Target, acylphosphatase from Bacteroidota: MIQSIQLVITGRVQGVFYRASMRDKAEALGASGFVQNREDGSVYAEIEGEAQVLGKLIDWCHAGPAGARVDGVKATHQPAKGYQGFAIRRS

Starting nanobody, numbered sequentially along its chain: QVQLVESGGGLVQAEGSLRLSCLVSGDVSILGQLGWYRQAPGKQREFVARIGYSGGLTYADSVRGRFTISKDNSKKTLYLQMGSLQPEDTAVYYCRLQGDRDYWGQGTQVTVSS

Predicted complex (target, then binder):
């Protein structure tokens, strides 16, 4: 069953290669969706895939890349949108 | 608002067992990481165990093999089954949810007599 989840990631998460690292992790796990920076300093993502795949990606998001300090990950279920692949969107 | 309430602490003899529970309540989707920490008198709070959203488990070396963390999502409850307890395990045990922010319980006292 394909699930779709919105993520809002807060902390010192921009300018630390978060988006590139998340894309790499998502591709390795087989998750689809996108990630982007927001003007408020957060990182926003939508992720799609099987529940176990998304759970592993969410767990990674709580840690982030070595340069990041992740203060929180707000995850919200949404209807699947049929993303193919995982993209970085420009903010 | 989110609340974490620990229970199941108490006094137990060495080599005994206890099961701690942590009830997560409030308006929260539990898509975060849940864990147990403990603080002995005169010491800093230390990590005990964590269960990720995906079910991945992490234990501190001092408890690996003796403690088992688990959760029941339908009951919004985190558990810590503690076996082979020793006096060094005496501490206040705290539940933590790493979600949209950090949430902590008030703690439950575990005392292990020799």
């Amino acid at each position: 069953m394909i699930q779709s989840i919105q993520l809002v990631i807060t902390g010192r998460v921009q300018g630390v290669f978060y988006r590139a690292s998340m894309r790499d992790k998502a591709e390795a796990l087989g998750a689809s969706g996108f990630v982007q920076n927001r003007e408020d300093g957060s990182v926003y993502a939508e992720i799609e895939g099987e529940a176990q795949v998304l759970g592993k990606l969410i767990d990674w998001c709580h840690a982030g890349p070595a340069g990041a300090r992740v203060d929180g990950v707000k995850a919200t279920h949404q209807p699947a949108k049929g993303y193919q692949g995982f993209a970085i969107r420009r903010s | 608002q989110v609340q974490l309430v620990e229970s199941g602490g108490g006094l137990v003899q060495a080599e005994g067992s206890l099961r701690l529970s942590c009830l997560v309540s409030g308006d929260v989707s539990i898509l975060g990481q849940l864990g147990w920490y403990r603080q002995a008198p005169g010491k800093q709070r230390e990590f005990v165990a964590r269960i990720g959203y995906s079910g991945g488990l992490t234990y501190a070396d001092s408890v690996r093999g003796r403690f088992t963390i688990s959760k029941d999502n339908s009951k919004k409850t985190l558990y810590l089954q503690m076996g082979s307890l020793q006096p060094e395990d005496t501490a206040v045990y705290y539940c933590r949810l790493q979600g949209d922010r950090d949430y902590w319980g008030q703690g439950t006292q575990v005392t292990v007599s020799s």

All structures and binding outcomes here came from computed predictions, not from measurements.

## S54→T

Per the model, S54→T probably impaired recognition of the target severely. In the starting design, this CDR2 serine lay against target helix residues G55 and K56 and hydrogen-bonded to target D59 through its backbone and side chain. Threonine kept the hydroxyl but added a methyl group, which may have crowded the site. The variant had no reliable docked position.

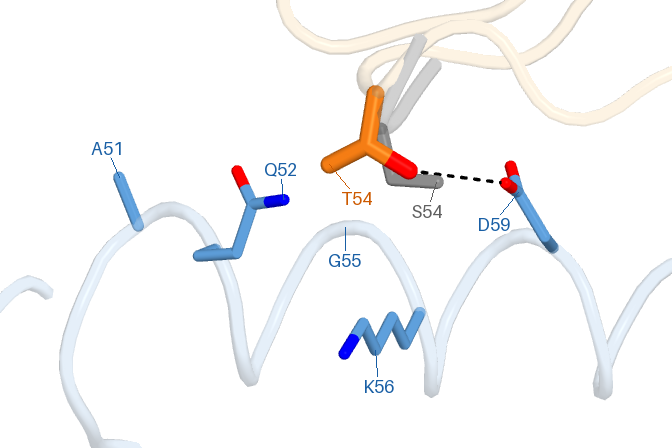
S54→T near target G55, K56 and D59, with the old side chain gray, the new one orange and target residues blue. Dashes in these pictures mark polar contacts in a single prediction; the discussion ignores those that don't recur across predictions.

## D100→S

With D100→S, predicted binding went down sharply from the starting design. This CDR3 aspartate had paired its backbone with target strand residue V73 and rested against target K74. Losing a negative charge beside that lysine may have mattered, but the complex was too uncertain to tell.

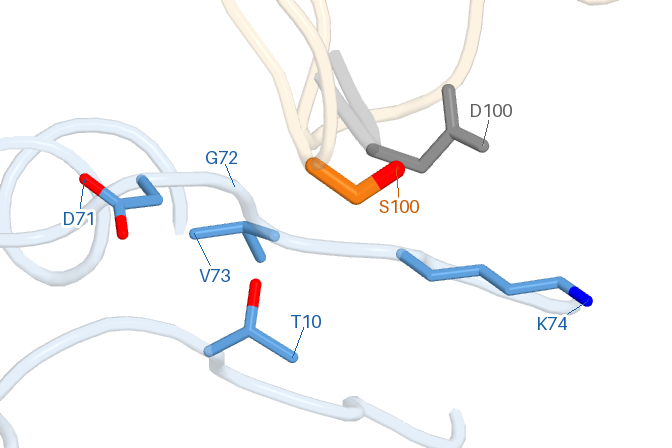
D100→S overlaid on the earlier pose, near target V73 and K74.

## L31→Y

L31→Y seemed to help predicted binding, and the variant became the running best. The CDR1 leucine had touched only target A75. Tyrosine also reached target I5, I58 and H77, hydrogen-bonded to H77, and bonded to H62 through its backbone. A large ring with a polar tip appeared to suit this patch between helix and sheet, where hydrophobic side chains lie beside a histidine.

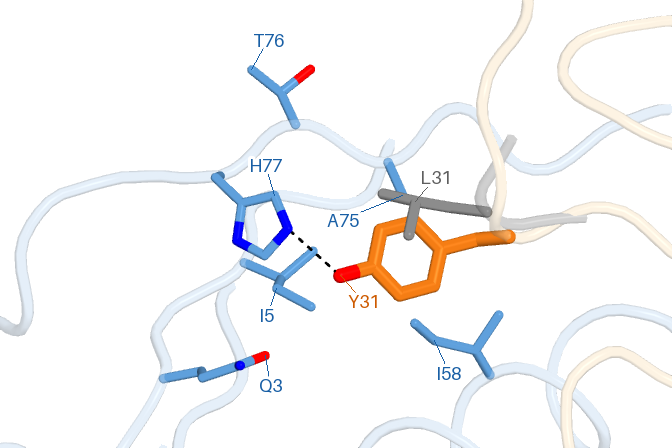
L31→Y among target I5, I58, A75 and H77.

## G52→L

According to the model, G52→L probably left recognition about as it was. The CDR2 glycine had only grazed target D59, whereas leucine settled against it. The extra contact brought no clear gain, and the replacement was not kept.

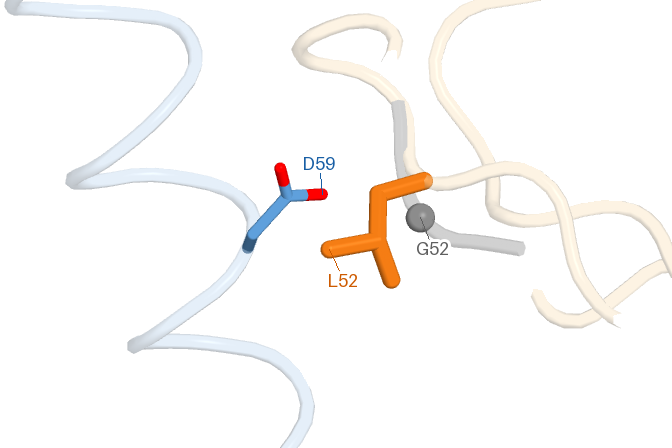
G52→L beside target D59.

## S54→T with Y31

When S54→T was tried on the Y31 design, predicted binding went down. Threonine still touched target G55 and hydrogen-bonded to D59, but serine's contact with K56 and its backbone bond to D59 were gone. The branched side chain may have shifted the loop against the helix.

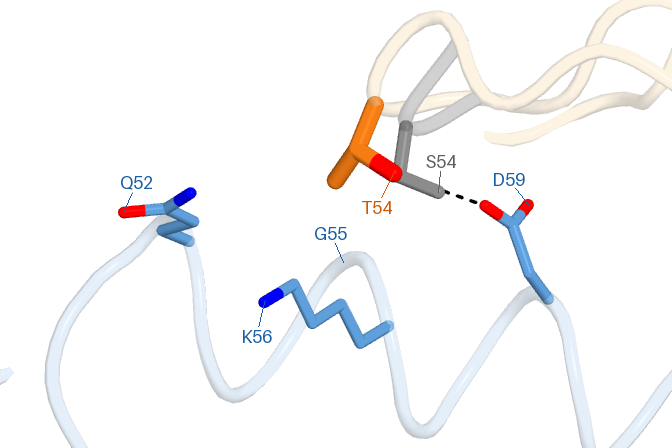
S54→T near target G55, K56 and D59.

## Y31→Q + Y53→K + G99→Y + R101→H

Y31→Q + Y53→K + G99→Y + R101→H seemed to hurt modelled binding badly, leaving no dependable complex. The replacements removed the CDR1 ring and the CDR2 tyrosine that lay on target G55. They also put bulk where CDR3 paired with target V73, while binder R101 had been only marginally involved. No single replacement could be blamed.

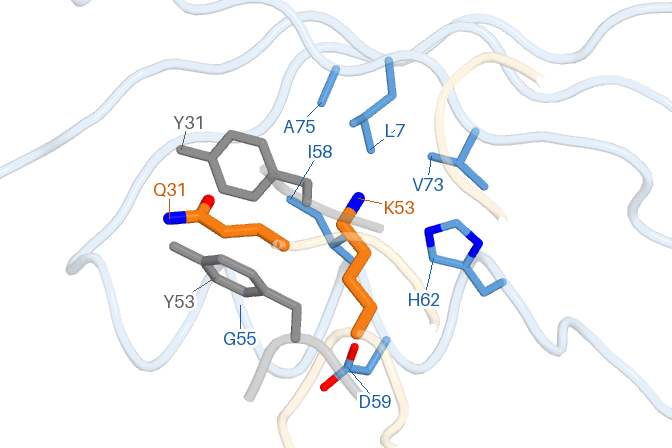
Y31→Q and Y53→K overlaid on the earlier pose, near target G55, I58, D59, H62 and A75.

## Y53→D

Per the model, Y53→D probably caused a major loss of recognition. Tyrosine had covered target G55, where the lack of a side chain leaves room for a ring, and its backbone had bonded to target D59. Aspartate offered less surface and could have been repelled by D59, although no trustworthy pose emerged to show this.

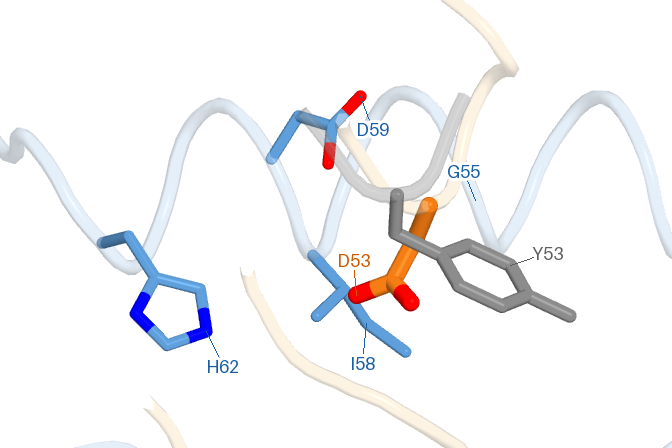
Y53→D near target G55, I58, D59 and H62.

## G55→N

With G55→N in the binder's CDR2, predicted binding stayed about level. Glycine had been at the fringe of target D59, and asparagine made no lasting contact with the target. The position seemed to contribute little, and the running best was unchanged.

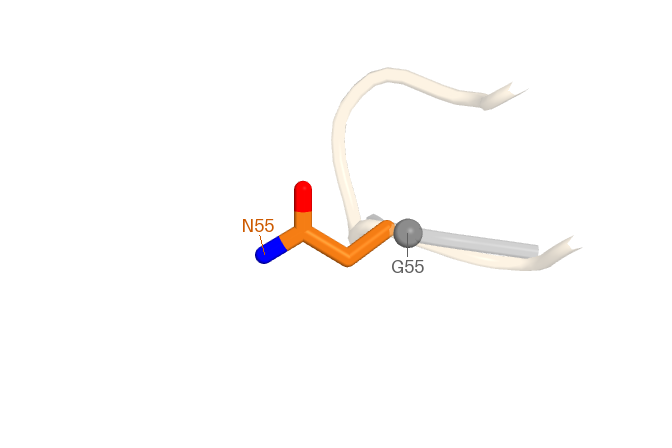
G55→N in the binder, with no target residue close enough to be drawn.

## Y31→I + Y53→K + D100→N + D102→P

Y31→I + Y53→K + D100→N + D102→P appeared very damaging to predicted binding, and the variant could not be placed with confidence. Both interface tyrosines were lost, along with the charge beside target K74. Proline also removed a backbone hydrogen-bond donor near target D71, which binder D102 had only brushed. These effects could not be separated.

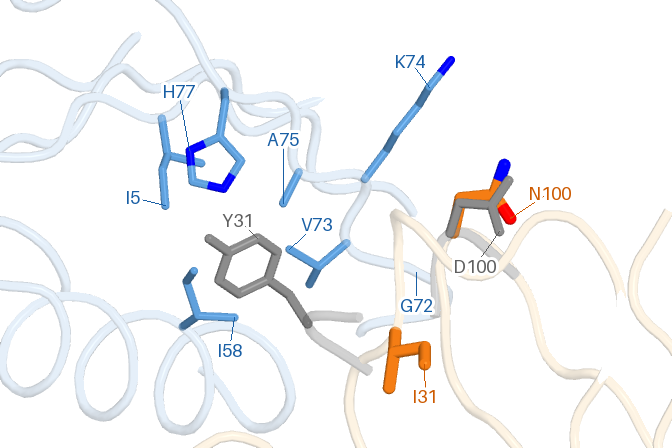
Y31→I and D100→N overlaid on the earlier pose, near target I5, I58, K74, A75 and H77.

## G32→L + S54→H + G99→Q + R101→N

The model suggested that G32→L + S54→H + G99→Q + R101→N greatly impaired recognition, and it gave no convincing arrangement. Binder G32 and R101 had been peripheral, but S54 had bonded to target D59 and G99 to target V73. Larger side chains at those two close approaches were plausible, unproven causes.

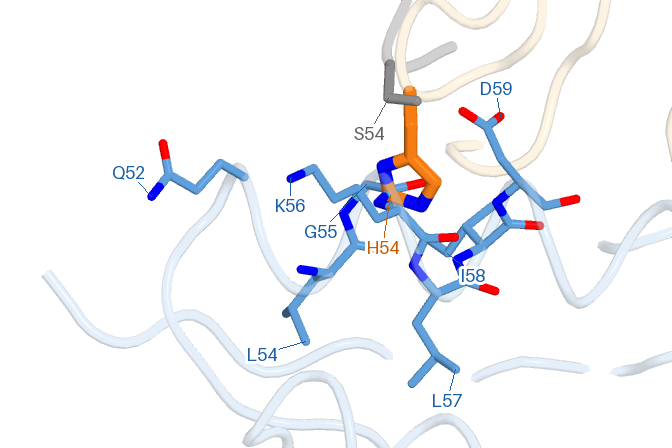
S54→H overlaid on the earlier pose, near target G55, K56 and D59.

## S29→N + G52→L + S54→T + D102→T

With S29→N + G52→L + S54→T + D102→T, predicted binding went up, and all four were carried into the running best. Binder L52 rested on target D59. T54 kept serine's contacts with target G55, K56 and D59 and also packed against D59. In CDR3, T102 bonded to the backbone of target D71 through its own backbone and its hydroxyl, where aspartate had hardly made contact and might have met charge repulsion. N29, replacing a serine that skimmed target A75, had no stable contact.

Elsewhere, binder Q33 gained a bond to the backbone of target D59, and binder Q98 bonded to the backbone and side chain of target H62. Alone, L52 had been neutral and T54 unfavorable, so their surroundings seemed to matter. T102 was a plausible contributor but was never tested by itself.

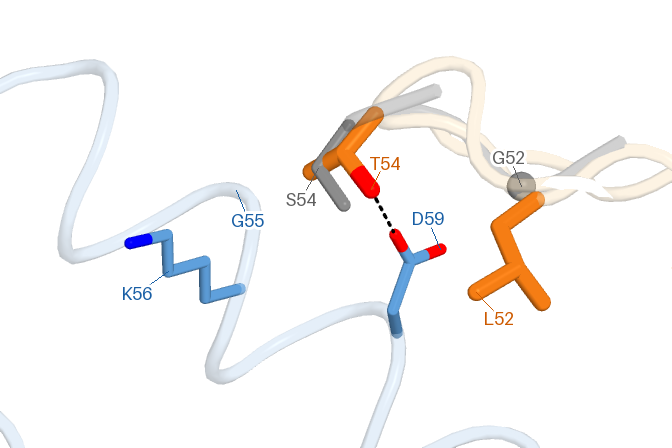
S54→T and G52→L near target G55, K56 and D59.

## L52→F

L52→F seemed to hurt predicted binding greatly. Phenylalanine lay on target D59 as leucine had, but binder Q33 lost its hydrogen bonds to that residue's side chain and backbone. The rigid ring may have disturbed this polar network. A new bond from binder N29 to the backbone of target A75 evidently did not compensate.

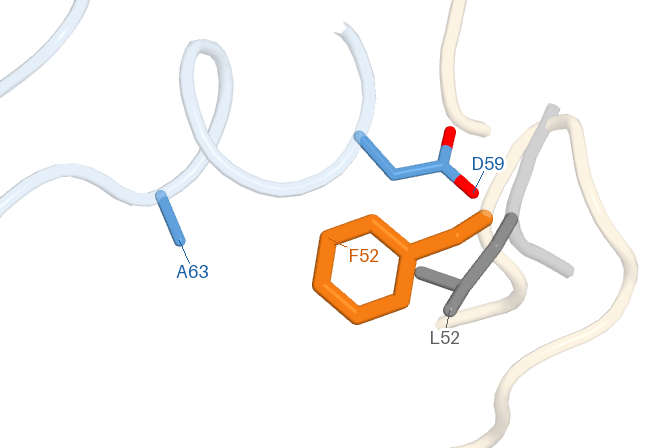
L52→F near target D59 and A63.

## Y53→T

Per the model, Y53→T probably impaired recognition. Threonine kept the backbone bond to target D59, touched that residue, and added side-chain bonds to it and to the backbone of target G55. Binder N29 also bonded to target A75. However, the ring's packing on G55 disappeared, as did binder Q33's bond to the D59 backbone, T54's packing on D59 and Q98's on target D71. The new hydrogen bonds were apparently worth less than the fit they displaced.

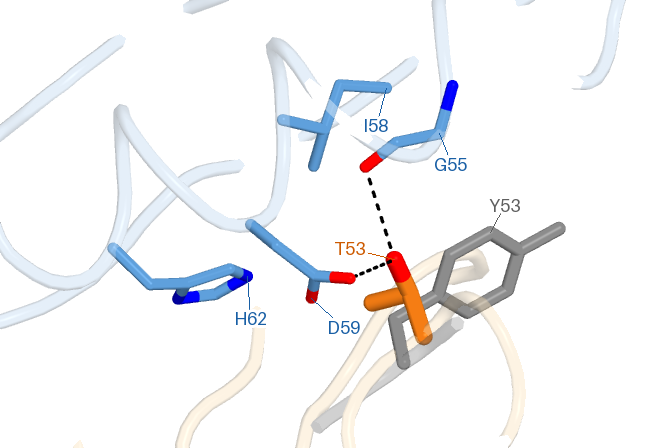
Y53→T near target G55, I58, D59 and H62.

## G99→V

With G99→V, predicted binding fell steeply and no credible pose remained. This CDR3 glycine had paired backbone to backbone with target V73. That pairing may require the close approach or backbone angles that glycine allows and a branched valine resists.

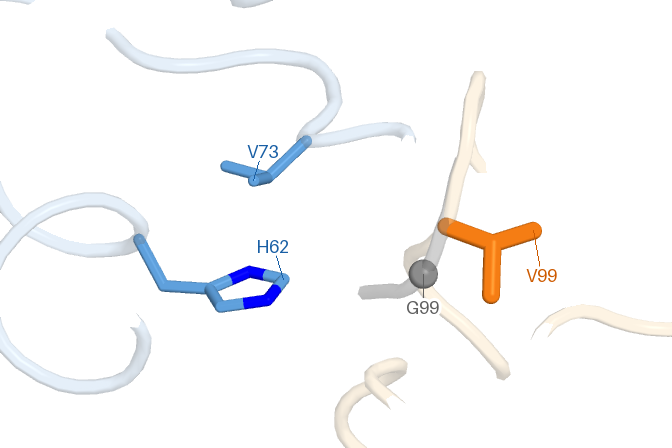
G99→V near target H62 and V73.

## Y31→L

Y31→L, a return to the starting residue, seemed to hurt modelled binding severely. Leucine touched only target A75, giving up tyrosine's packing on I5, I58 and H77 and the bonds to H62 and H77. Binder Q98 also lost contact with target D71. This reversal supported the view that the tyrosine anchored CDR1.

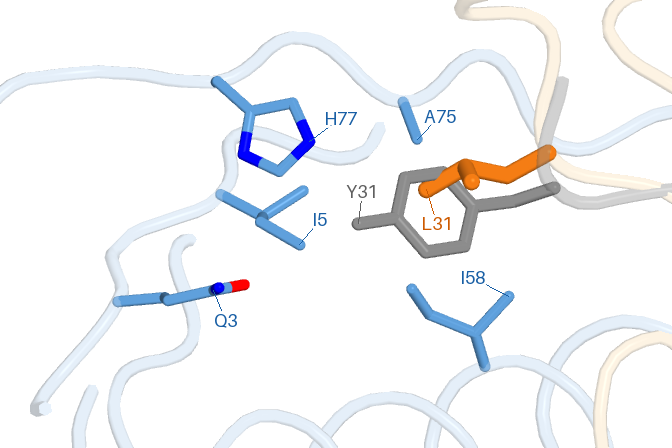
Y31→L among target I5, I58, A75 and H77.

## G32→S + G99→K + D100→Y + R101→N

According to the model, G32→S + G99→K + D100→Y + R101→N probably impaired recognition heavily, with no well-defined complex. Binder G32 and R101 had made only glancing contacts, whereas G99 and D100 had lain along target V73 and K74. Swapping an acid for a ring and adding a lysine near K74 may have been unfavorable, though no replacement was isolated.

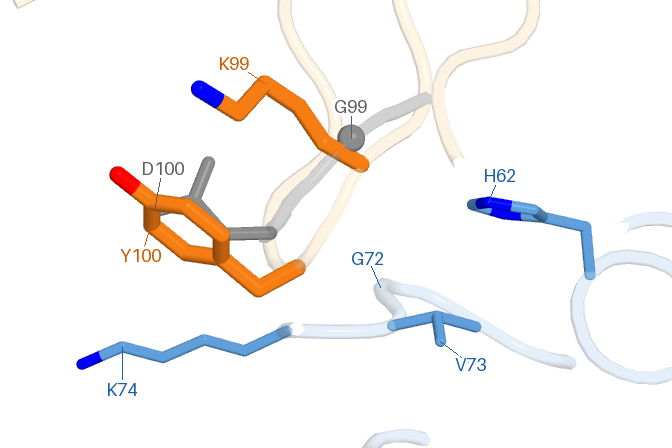
D100→Y and G99→K overlaid on the earlier pose, near target H62, V73 and K74.

## Y31→N + Y53→F + G99→H + D100→Y

With Y31→N + Y53→F + G99→H + D100→Y, predicted binding dropped far below the running best, and the docking was unreliable. Phenylalanine preserved a ring for target G55, but the binder lost its ring at target I5 and I58, its glycine at V73 and its acid at K74. The variant therefore said little about F53 itself.

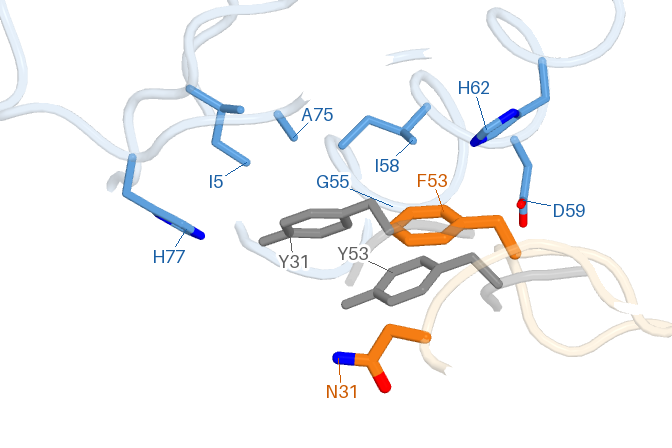
Y31→N and Y53→F overlaid on the earlier pose, near target I5, G55, I58, D59 and H77.

## G32→N

G32→N seemed to help predicted binding greatly, and the variant became the running best. The contacts did not explain this, since asparagine, like glycine, only skimmed target H62. Binder N29 gained a bond to the backbone of target A75, but that bond had also appeared in the poorer F52 and T53 variants. Asparagine may instead have steadied the shape of CDR1.

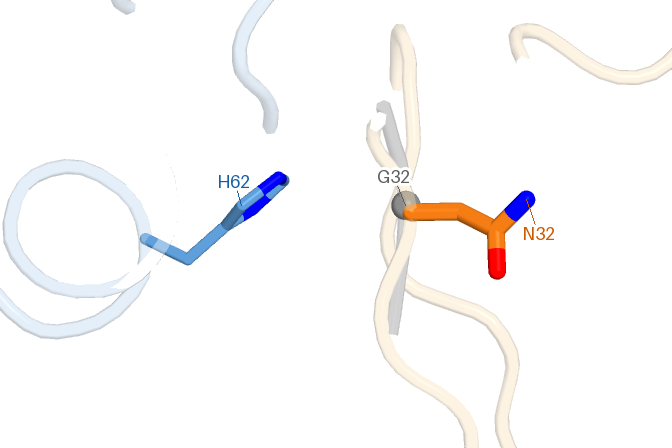
G32→N beside target H62.

## What the predictions favor

The best design overall carried S29→N + L31→Y + G32→N + G52→L + S54→T + D102→T. It had a confidently modelled interface and was predicted to bind far better than the start.

Final sequence: QVQLVESGGGLVQAEGSLRLSCLVSGDVNIYNQLGWYRQAPGKQREFVARILYTGGLTYADSVRGRFTISKDNSKKTLYLQMGSLQPEDTAVYYCRLQGDRTYWGQGTQVTVSS

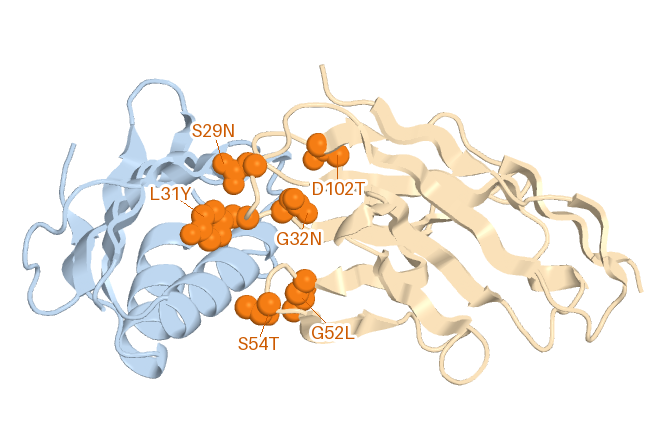
The final complex, with the target pale blue, the binder pale orange and side chains that differ from the start as orange spheres.

The predictions favor a binder that grips both the target's helix and the neighboring strand. In CDR1, they favor tyrosine over leucine at 31, covering target I5, I58 and A75 and bonding to H77. Asparagine is preferred to glycine at 32, for reasons that remain unclear.

On the helix, they favor a tyrosine ring at binder 53 over target G55, with binder Q33 and a small hydroxyl side chain at 54 bonding to target D59. Threonine suited 54 only alongside other replacements, and leucine was tolerated at 52. Binder Q98 adds hydrogen bonds to target H62.

Along the strand, the predictions favor glycine at binder 99 for backbone pairing with target V73, and aspartate at 100 beside K74. Threonine at 102, bonding to the D71 backbone, belonged to a favorable combination.

They argue against phenylalanine at binder 52, aspartate or threonine at 53, a larger side chain at 99, serine at 100, and giving up the tyrosine at 31.